# Side-chain swaps in a minibinder against *Reyranella* cytochrome c

The target was a cytochrome c from *Reyranella*, a member of a family of heme-bearing electron carriers. Its site combined loops rich in arginine and aromatic residues with adjoining helices. None of the binders was made or assayed, so all structures and outcomes here are computed.

Target sequence: MSAAGAAYYFSAKSPPLIDPTDRRQVVLGERLYASTCASCHGASLEGQPDWRRRLPNGRLPAPPHDASGHTWHHSDADLIRVTKLGPAAYPAGHQTDMPAFEGALSDSEIAAVLAFIMSKWPEEIRARQARSNFATPR

Starting binder, 69 residues: MDMKLLEELYRRAEEGAKKGKPATIDKKKDPELYKFAKALLDADAPPDIFLLYLTDNSVDVYNTKNFVQ

Co-folded model of the target and the binder:
Amino acid sequence: MSAAGAAYYFSAKSPPLIDPTDRRQVVLGERLYASTCASCHGASLEGQPDWRRRLPNGRLPAPPHDASGHTWHHSDADLIRVTKLGPAAYPAGHQTDMPAFEGALSDSEIAAVLAFIMSKWPEEIRARQARSNFATPR
Amino acid sequence: MDMKLLEELYRRAEEGAKKGKPATIDKKKDPELYKFAKALLDADAPPDIFLLYLTDNSVDVYNTKNFVQ
């Protein structure tokens, strides 16, 4: 990147922010969640039955996206990465049924889905997840 | 909480993470650690630092900083 290209503005080139208080983003996310995520993660974010038990084929069931799961343990960047890349986000040899959504959902649509999910969390949980966005794990 | 068992579980999860793998805590090989890990898995609010999954004869333990489900 040239020195001229390093001049960074608050522009349309910035990655979309996930804002669970943005009603329009959340409403879009709810629709996308229902059509692309709910079949595995549950219409009420409850995940698959017995989700803590590894399947016989070695795969993991889709976890809850509510506070009982562990989605809120991870930074925004990690959540976006896994949603975009699916299997490619994991170490070689890890088997997952989570598809890659890059190409199927735009970055802003992925952010909207995540904003909807986060909007369903208690405020304390949202605050704990928001803190994970700062630097390395504590 | 048994801090020695917690520290050992964390150490194994860290070692697995360096290899892109969970720590597999076998019921027969490590019965005391298995019992501890199973109790964490069954708790309503297990420690945030672990993701725990049950298999037939073991508990798989991931370090959350290096694994997103």

At the outset, the binder's second strand paired with the target's backbone at Arg52 and Arg54, while its tail lay against target Leu60, His74 and Tyr90. A script chose the swaps, and each variant was compared with its parent, the best design up to that point.

## L41M

Binder Leu41, in the second helix, packed against target Arg52. Where L41M was made, predicted affinity was preserved, and the parent stayed. Methionine kept the contact, and a backbone hydrogen bond appeared between binder Asp48 and target His73. Either greasy side chain could apparently cover arginine's aliphatic stem.

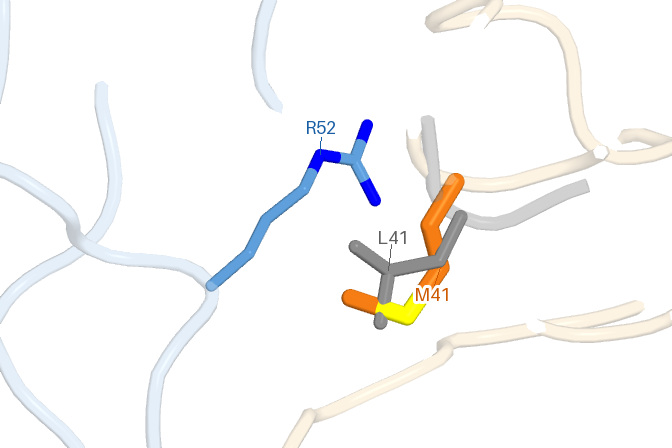
L41M beside target Arg52, with the old side chain gray, the new one orange and target residues blue. Throughout, dashed lines are the polar contacts of just the one model drawn; the discussion ignores those that don't recur across predictions.

## F67V

In the binder's tail, Phe67 rested on target Leu60, Tyr90 and His94. The F67V variant seemed, in the model, to bind less strongly than the parent and was dropped. It had no reliable pose; short, beta-branched valine may have suited the tail's reach or shape poorly.

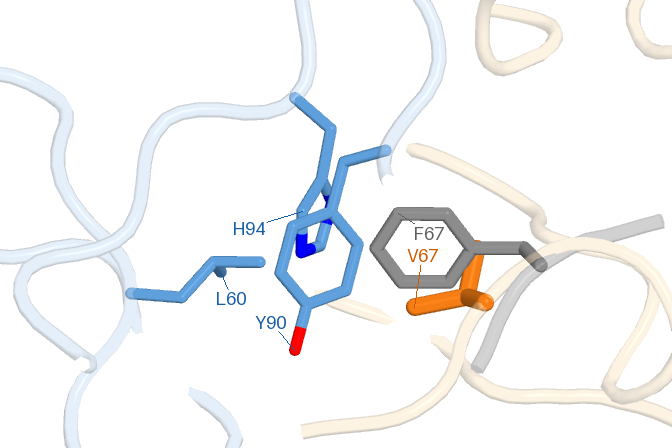
F67V with target Leu60, Tyr90 and His94.

## Q69Y

The binder's terminal Gln69 touched target Leu60, Pro63 and His70 and hydrogen-bonded to the backbone of Pro61. Modeling suggested that, upon Q69Y, the binder lost affinity, so glutamine stayed. The new contacts were uncertain, but tyrosine's hydroxyl may have been hard to accommodate near these largely nonpolar neighbors.

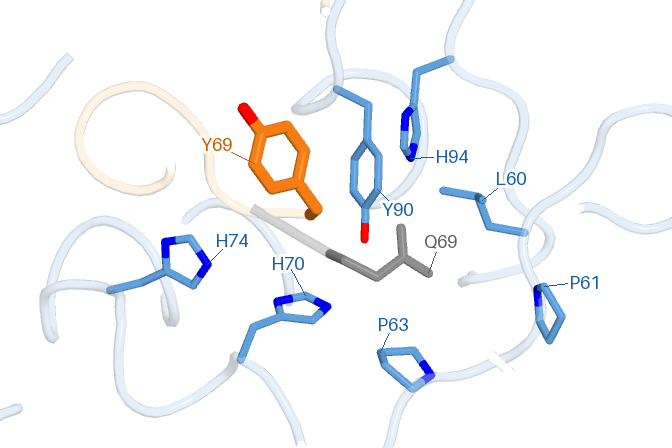
Q69Y among target Leu60, Pro61, Pro63 and His70.

## L52S

Binder Leu52, in the second strand, only grazed target Arg52. After L52S, predicted affinity was lower, and the swap was discarded. No dependable pose emerged. So marginal a contact hardly explained the loss; leucine perhaps supported the binder's own fold.

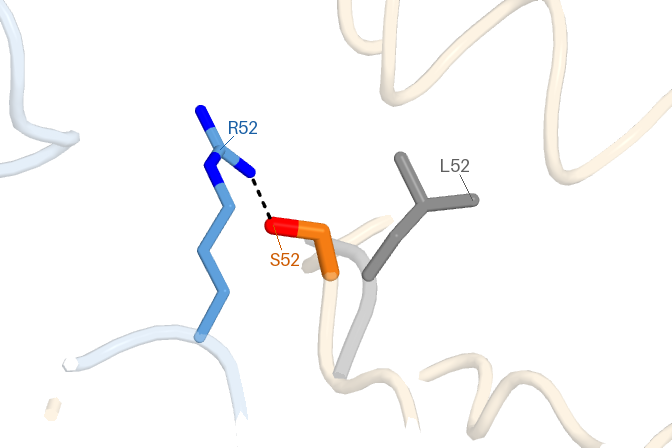
L52S near target Arg52.

## D60W/Q69L

Binder Asp60, in the third strand, formed a salt bridge with target Arg54, and binder Gln69 lay against target Leu60, Pro63 and His70. With D60W/Q69L included, the binder was expected to underperform the parent, which was kept. Its placement was uncertain. The pair removed both a negative charge and a hydrogen-bonding amide, and either could have mattered.

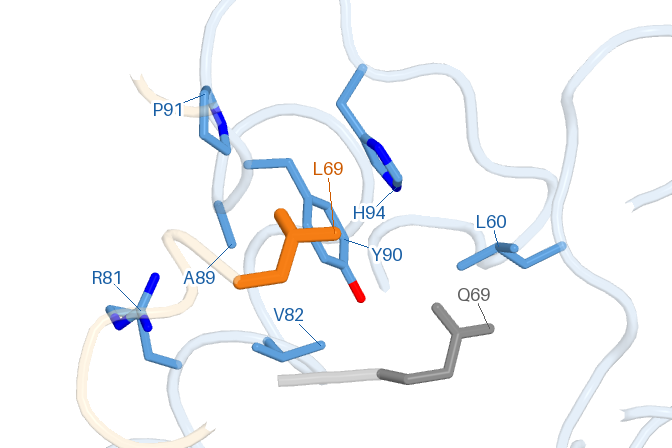
Q69L, laid onto the parent's pose, near target Leu60, Tyr90 and His94.

## Y62F/V68Q

Binder Tyr62, in the third strand, hydrogen-bonded to target Arg54. The tail's Val68 packed on target His74, Asp78 and Val82 and made a backbone hydrogen bond with Tyr90. Where Y62F/V68Q was made, computed affinity slipped, and the parent stood. Without a trustworthy pose, the missing hydroxyl and the longer, polar glutamine were both plausible causes.

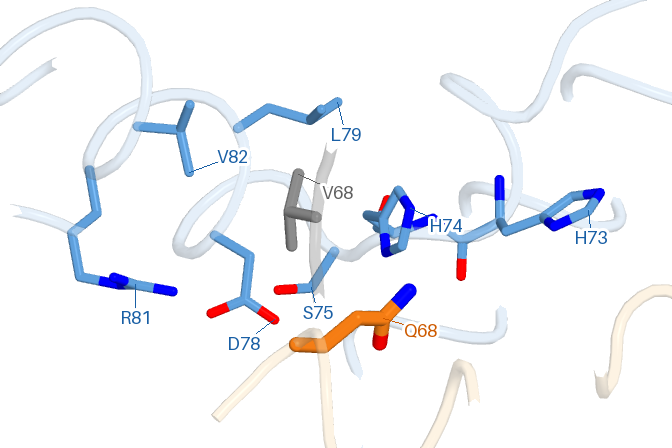
V68Q, laid onto the parent's pose, with target His74, Asp78 and Val82.

## V68S

Here binder Val68, nestled against target His74, Asp78 and Val82, was changed alone. The V68S variant was predicted to bind less strongly than the parent and was set aside. It could not be placed reliably. Small, polar serine probably could not replace the packing of valine's methyl groups.

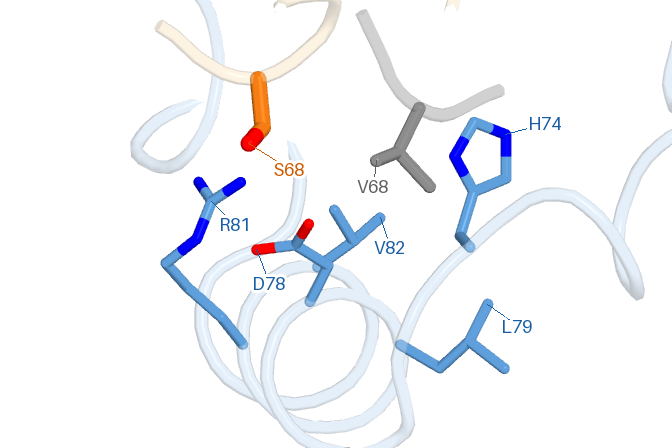
V68S, laid onto the parent's pose, facing target His74, Asp78 and Val82.

## L51Q

Binder Leu51, in the second strand, packed on target His70. Modeling suggested that, upon L51Q, the binder gained a great deal of affinity, and this variant became the parent.

Glutamine still lay against target His70, while binder Asp48 and Thr64 now touched target His73. Binder Leu41 lost its packing on target Arg52, and binder Gln69 its hydrogen bond to target Pro61. These shifts did not readily explain so large a gain, though an amide may suit this polar, histidine-rich patch better than leucine.

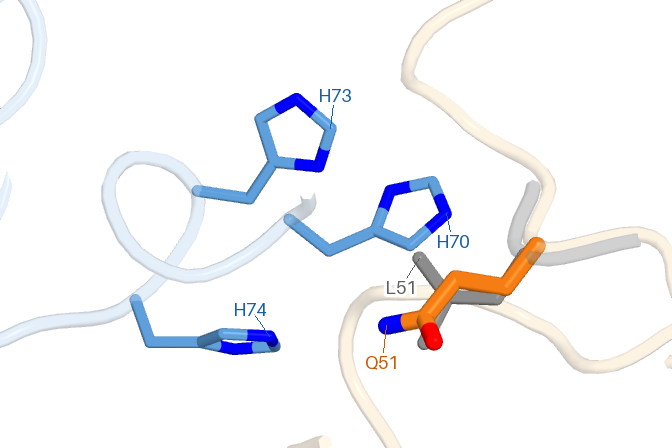
L51Q beside target His70, His73 and His74.

## Y62D

Binder Tyr62 had kept its hydrogen bond to target Arg54. After Y62D, predicted affinity was far lower, and tyrosine was retained. No convincing pose was found. Although aspartate complements arginine's charge, it probably lacked the reach and bulk of the ring.

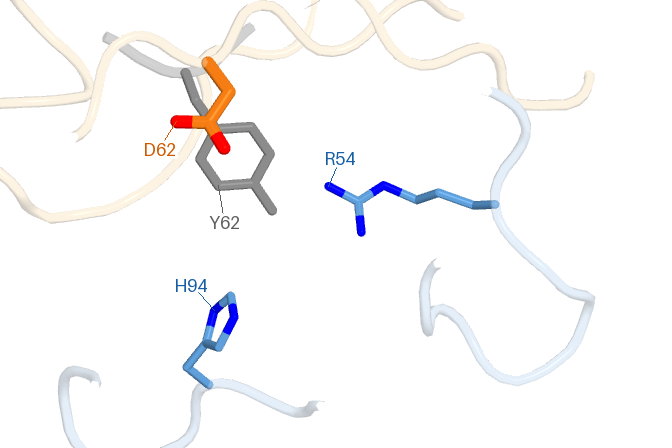
Y62D with target Arg54 and His94.

## L52F/Y62F

Binder Leu52 brushed target Arg52, and binder Tyr62 bonded to target Arg54. With L52F/Y62F included, the binder was expected to fall far short of the parent, which remained. The complex was poorly defined. Crowding at binder position 52 or loss of the tyrosine hydroxyl could have been responsible.

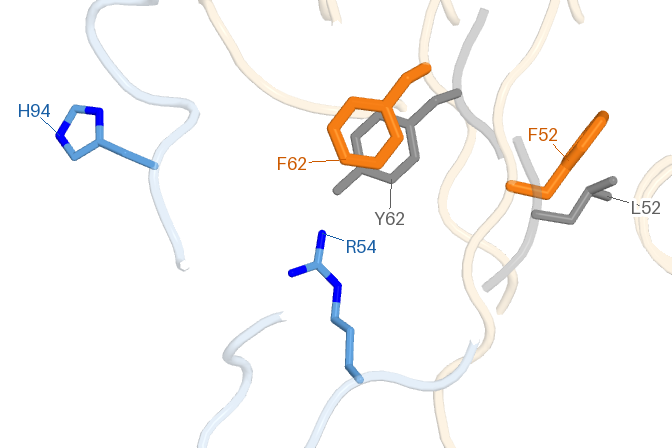
L52F/Y62F, with target Arg54 and His94 drawn.

## P47G

Pro47, in the binder loop before the second strand, had no steady contact with the target. Where P47G was made, predicted affinity climbed, and the swap was carried forward alongside L51Q.

Gly47 formed a backbone hydrogen bond with target His73, binder Gln51 bonded to target His74, and binder Asp44 made a salt bridge with target Arg52. In exchange, binder Asp48 and Thr64 left target His73, and Asp48 lost its salt bridge to target Arg128. Glycine offers flexibility and a backbone NH that proline lacks, which probably let the loop resettle.

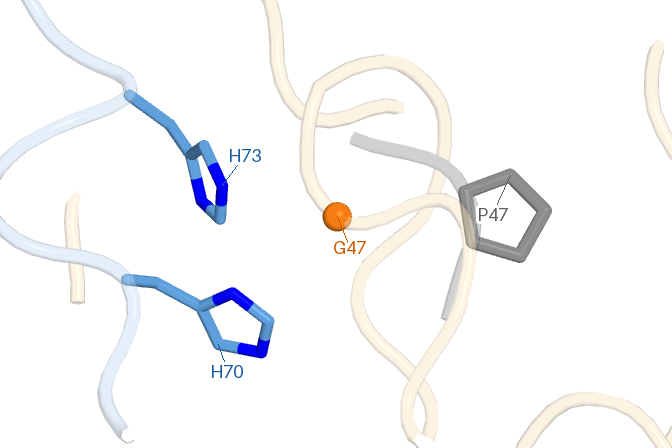
P47G near target His70 and His73, with the old binder laid onto the new pose.

## Y53H/L54A

In the binder's second strand, Tyr53 packed on target Trp51, Arg52 and Leu60, and Leu54 paired its backbone with target Arg52 and Arg54. The Y53H/L54A variant seemed, in the model, to bind far less strongly than the parent and was rejected. Its pose was unresolved. Both swaps removed nonpolar surface, and alanine favors strands less than leucine, so packing or pairing may have suffered.

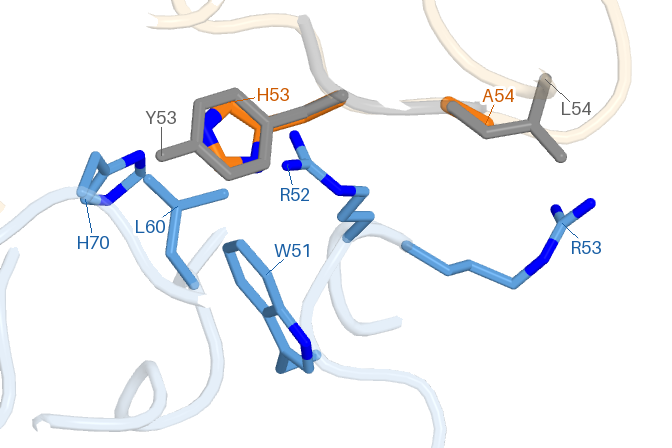
Y53H/L54A with target Trp51, Arg52, Arg53 and Leu60.

## F67Y/V68A

Binder Phe67 lay on target Leu60, Tyr90 and His94, now with a backbone hydrogen bond to His74; binder Val68 touched target His74, Asp78 and Val82. Modeling suggested that, upon F67Y/V68A, the binder lost much of its affinity, so the parent stayed. No firm pose resulted. Truncating valine echoed V68S, although the added hydroxyl might also have contributed.

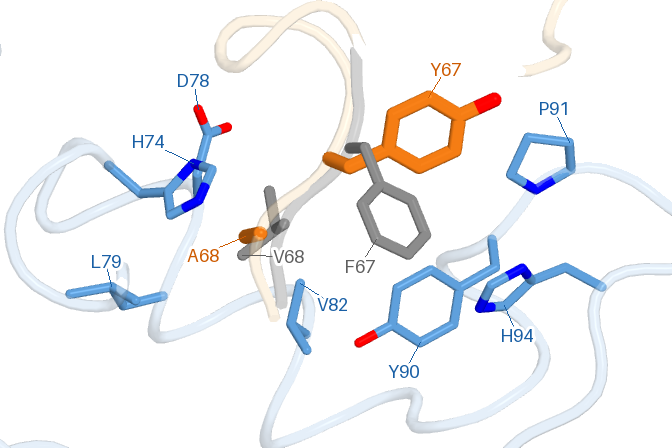
F67Y/V68A among target His74, Val82, Tyr90 and His94.

## F67L

Binder Phe67, on target Leu60, Tyr90 and His94, was next changed alone. After F67L, predicted affinity was about the same, and the parent was kept.

Leucine held the backbone bond to target His74 but lost the ring's packing. Binder Thr64 regained target His73 and binder Gln69 made a backbone hydrogen bond with target Thr71, while binder Gln51 lost its bond to target His74. The ring thus appeared dispensable. Leucine, longer than valine and not beta-branched, perhaps allowed a compensating adjustment of the tail.

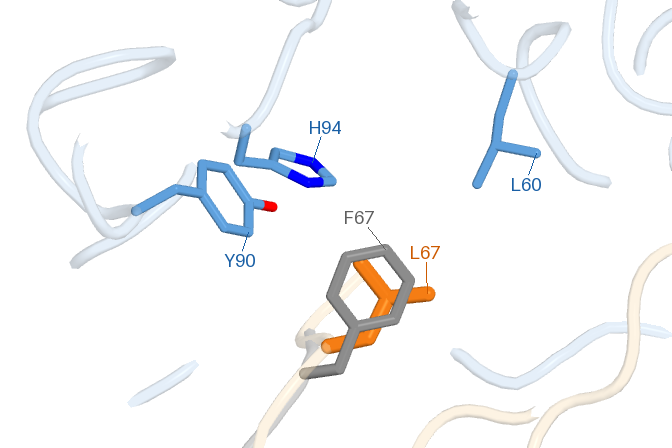
F67L with target Leu60, Tyr90 and His94.

## V68T/Q69Y

Binder Val68 packed on target His74, Asp78 and Val82, and binder Gln69 on target Leu60 and Pro63. With V68T/Q69Y included, the binder was expected to trail the parent badly, and neither swap was kept. Its contacts could not be established. Threonine preserves valine's shape while adding polarity, but Q69Y had already scored poorly alone, leaving threonine's effect unknown.

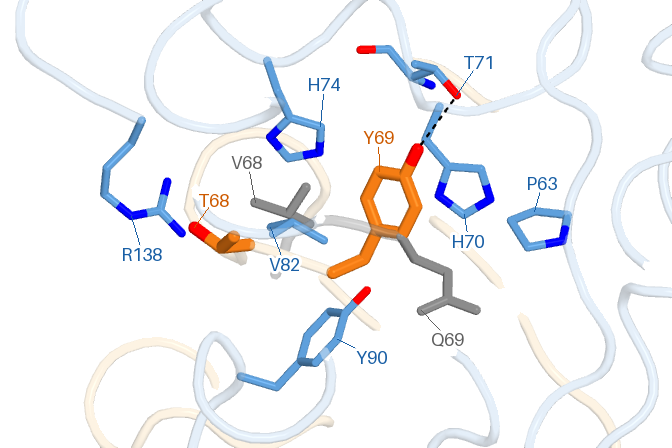
V68T/Q69Y near target Pro63, His74, Val82 and Tyr90.

## Y53I/Q69K

Binder Tyr53 covered target Trp51, Arg52 and Leu60, while binder Gln69 touched target Leu60 and Pro63. Where Y53I/Q69K was made, computed affinity fell sharply, and the parent remained. The model gave no credible pose. Isoleucine lacks tyrosine's flat face, and lysine brought positive charge to an arginine-rich site; either might have hurt.

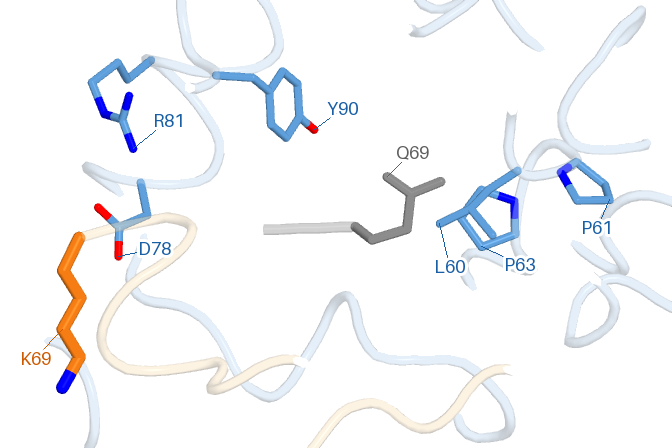
Q69K, laid onto the parent's pose, near target Leu60, Pro61 and Pro63.

## L52P

Binder Leu52 still had only a glancing contact with target Arg52. The L52P variant was predicted to bind far less strongly than the parent and was abandoned. Its placement was doubtful. Proline probably distorted the strand that paired with the target, besides removing any support leucine gave the fold.

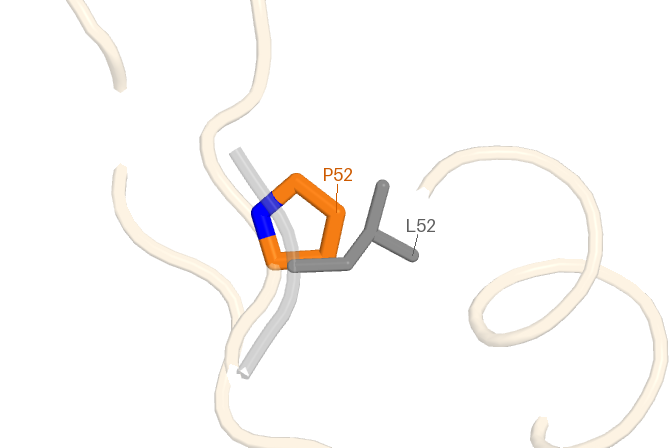
L52P, with no target residue close enough to be drawn.

## L41F/Q69F

In this parent, binder Leu41 again packed on target Arg52, and binder Gln69 on target Leu60 and Pro63. Modeling suggested that, upon L41F/Q69F, the binder gained affinity, and both swaps were adopted.

Phe41 packed on target Arg52 and added a backbone hydrogen bond to it. Phe69 settled on target Leu60, Tyr90 and His94, as binder Phe67 moved from target Leu60 to Pro91. Binder Tyr62 reached target Leu60, and binder Gly20 paired backbones with target Ala92. The backbone bonds from binder Gly47 and Phe67 to target His73 and His74, respectively, were lost. A ring without tyrosine's hydroxyl plausibly suited the nonpolar patch, but neither swap was tested alone, so the credit could not be divided.

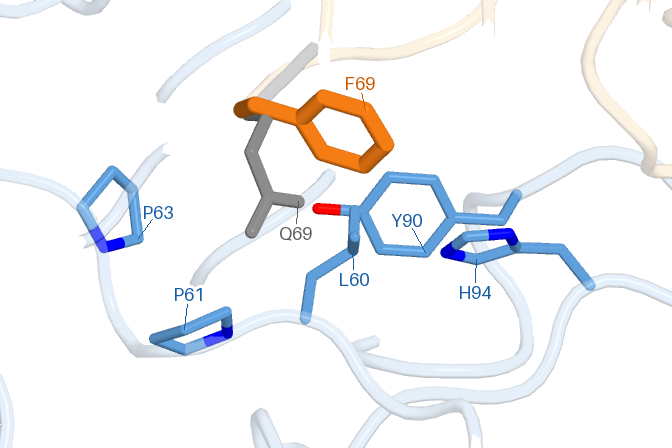
Q69F among target Leu60, Pro63, Tyr90 and His94.

## The resulting design

The best design overall carried L41F/P47G/L51Q/Q69F. It was predicted to bind far better than the starting binder, with a confidently modeled interface.

Final binder: MDMKLLEELYRRAEEGAKKGKPATIDKKKDPELYKFAKALFDADAPGDIFQLYLTDNSVDVYNTKNFVF

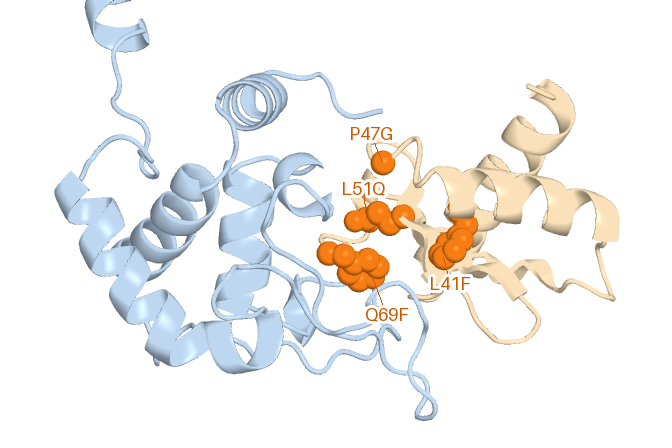
The final complex, with the target pale blue, the binder pale orange and side chains that differ from the start as orange spheres.

## What the target asks of a binder

The predictions favored a strand paired through binder Leu54 with the target's Arg52–Arg54 loop, with binder Tyr53 lying over target Trp51 and Leu60. The target's arginines were met by binder acids and tyrosines: Asp44 at Arg52, Asp56 at Arg53, Asp60 and Tyr62 at Arg54, and Tyr10 at Arg138. Beside the target's histidines, the clearest single-swap gains came from polar glutamine at binder position 51 and flexible glycine at 47.

In the binder's tail, the predictions favored nonpolar side chains: phenylalanine or leucine at 67, valine at 68 and, together with Phe41, phenylalanine at 69. They disfavored valine at 67, serine at 68, tyrosine at 69 and aspartate at 62. They also argued against replacing binder Leu52, which seemed to matter despite scarcely meeting the target.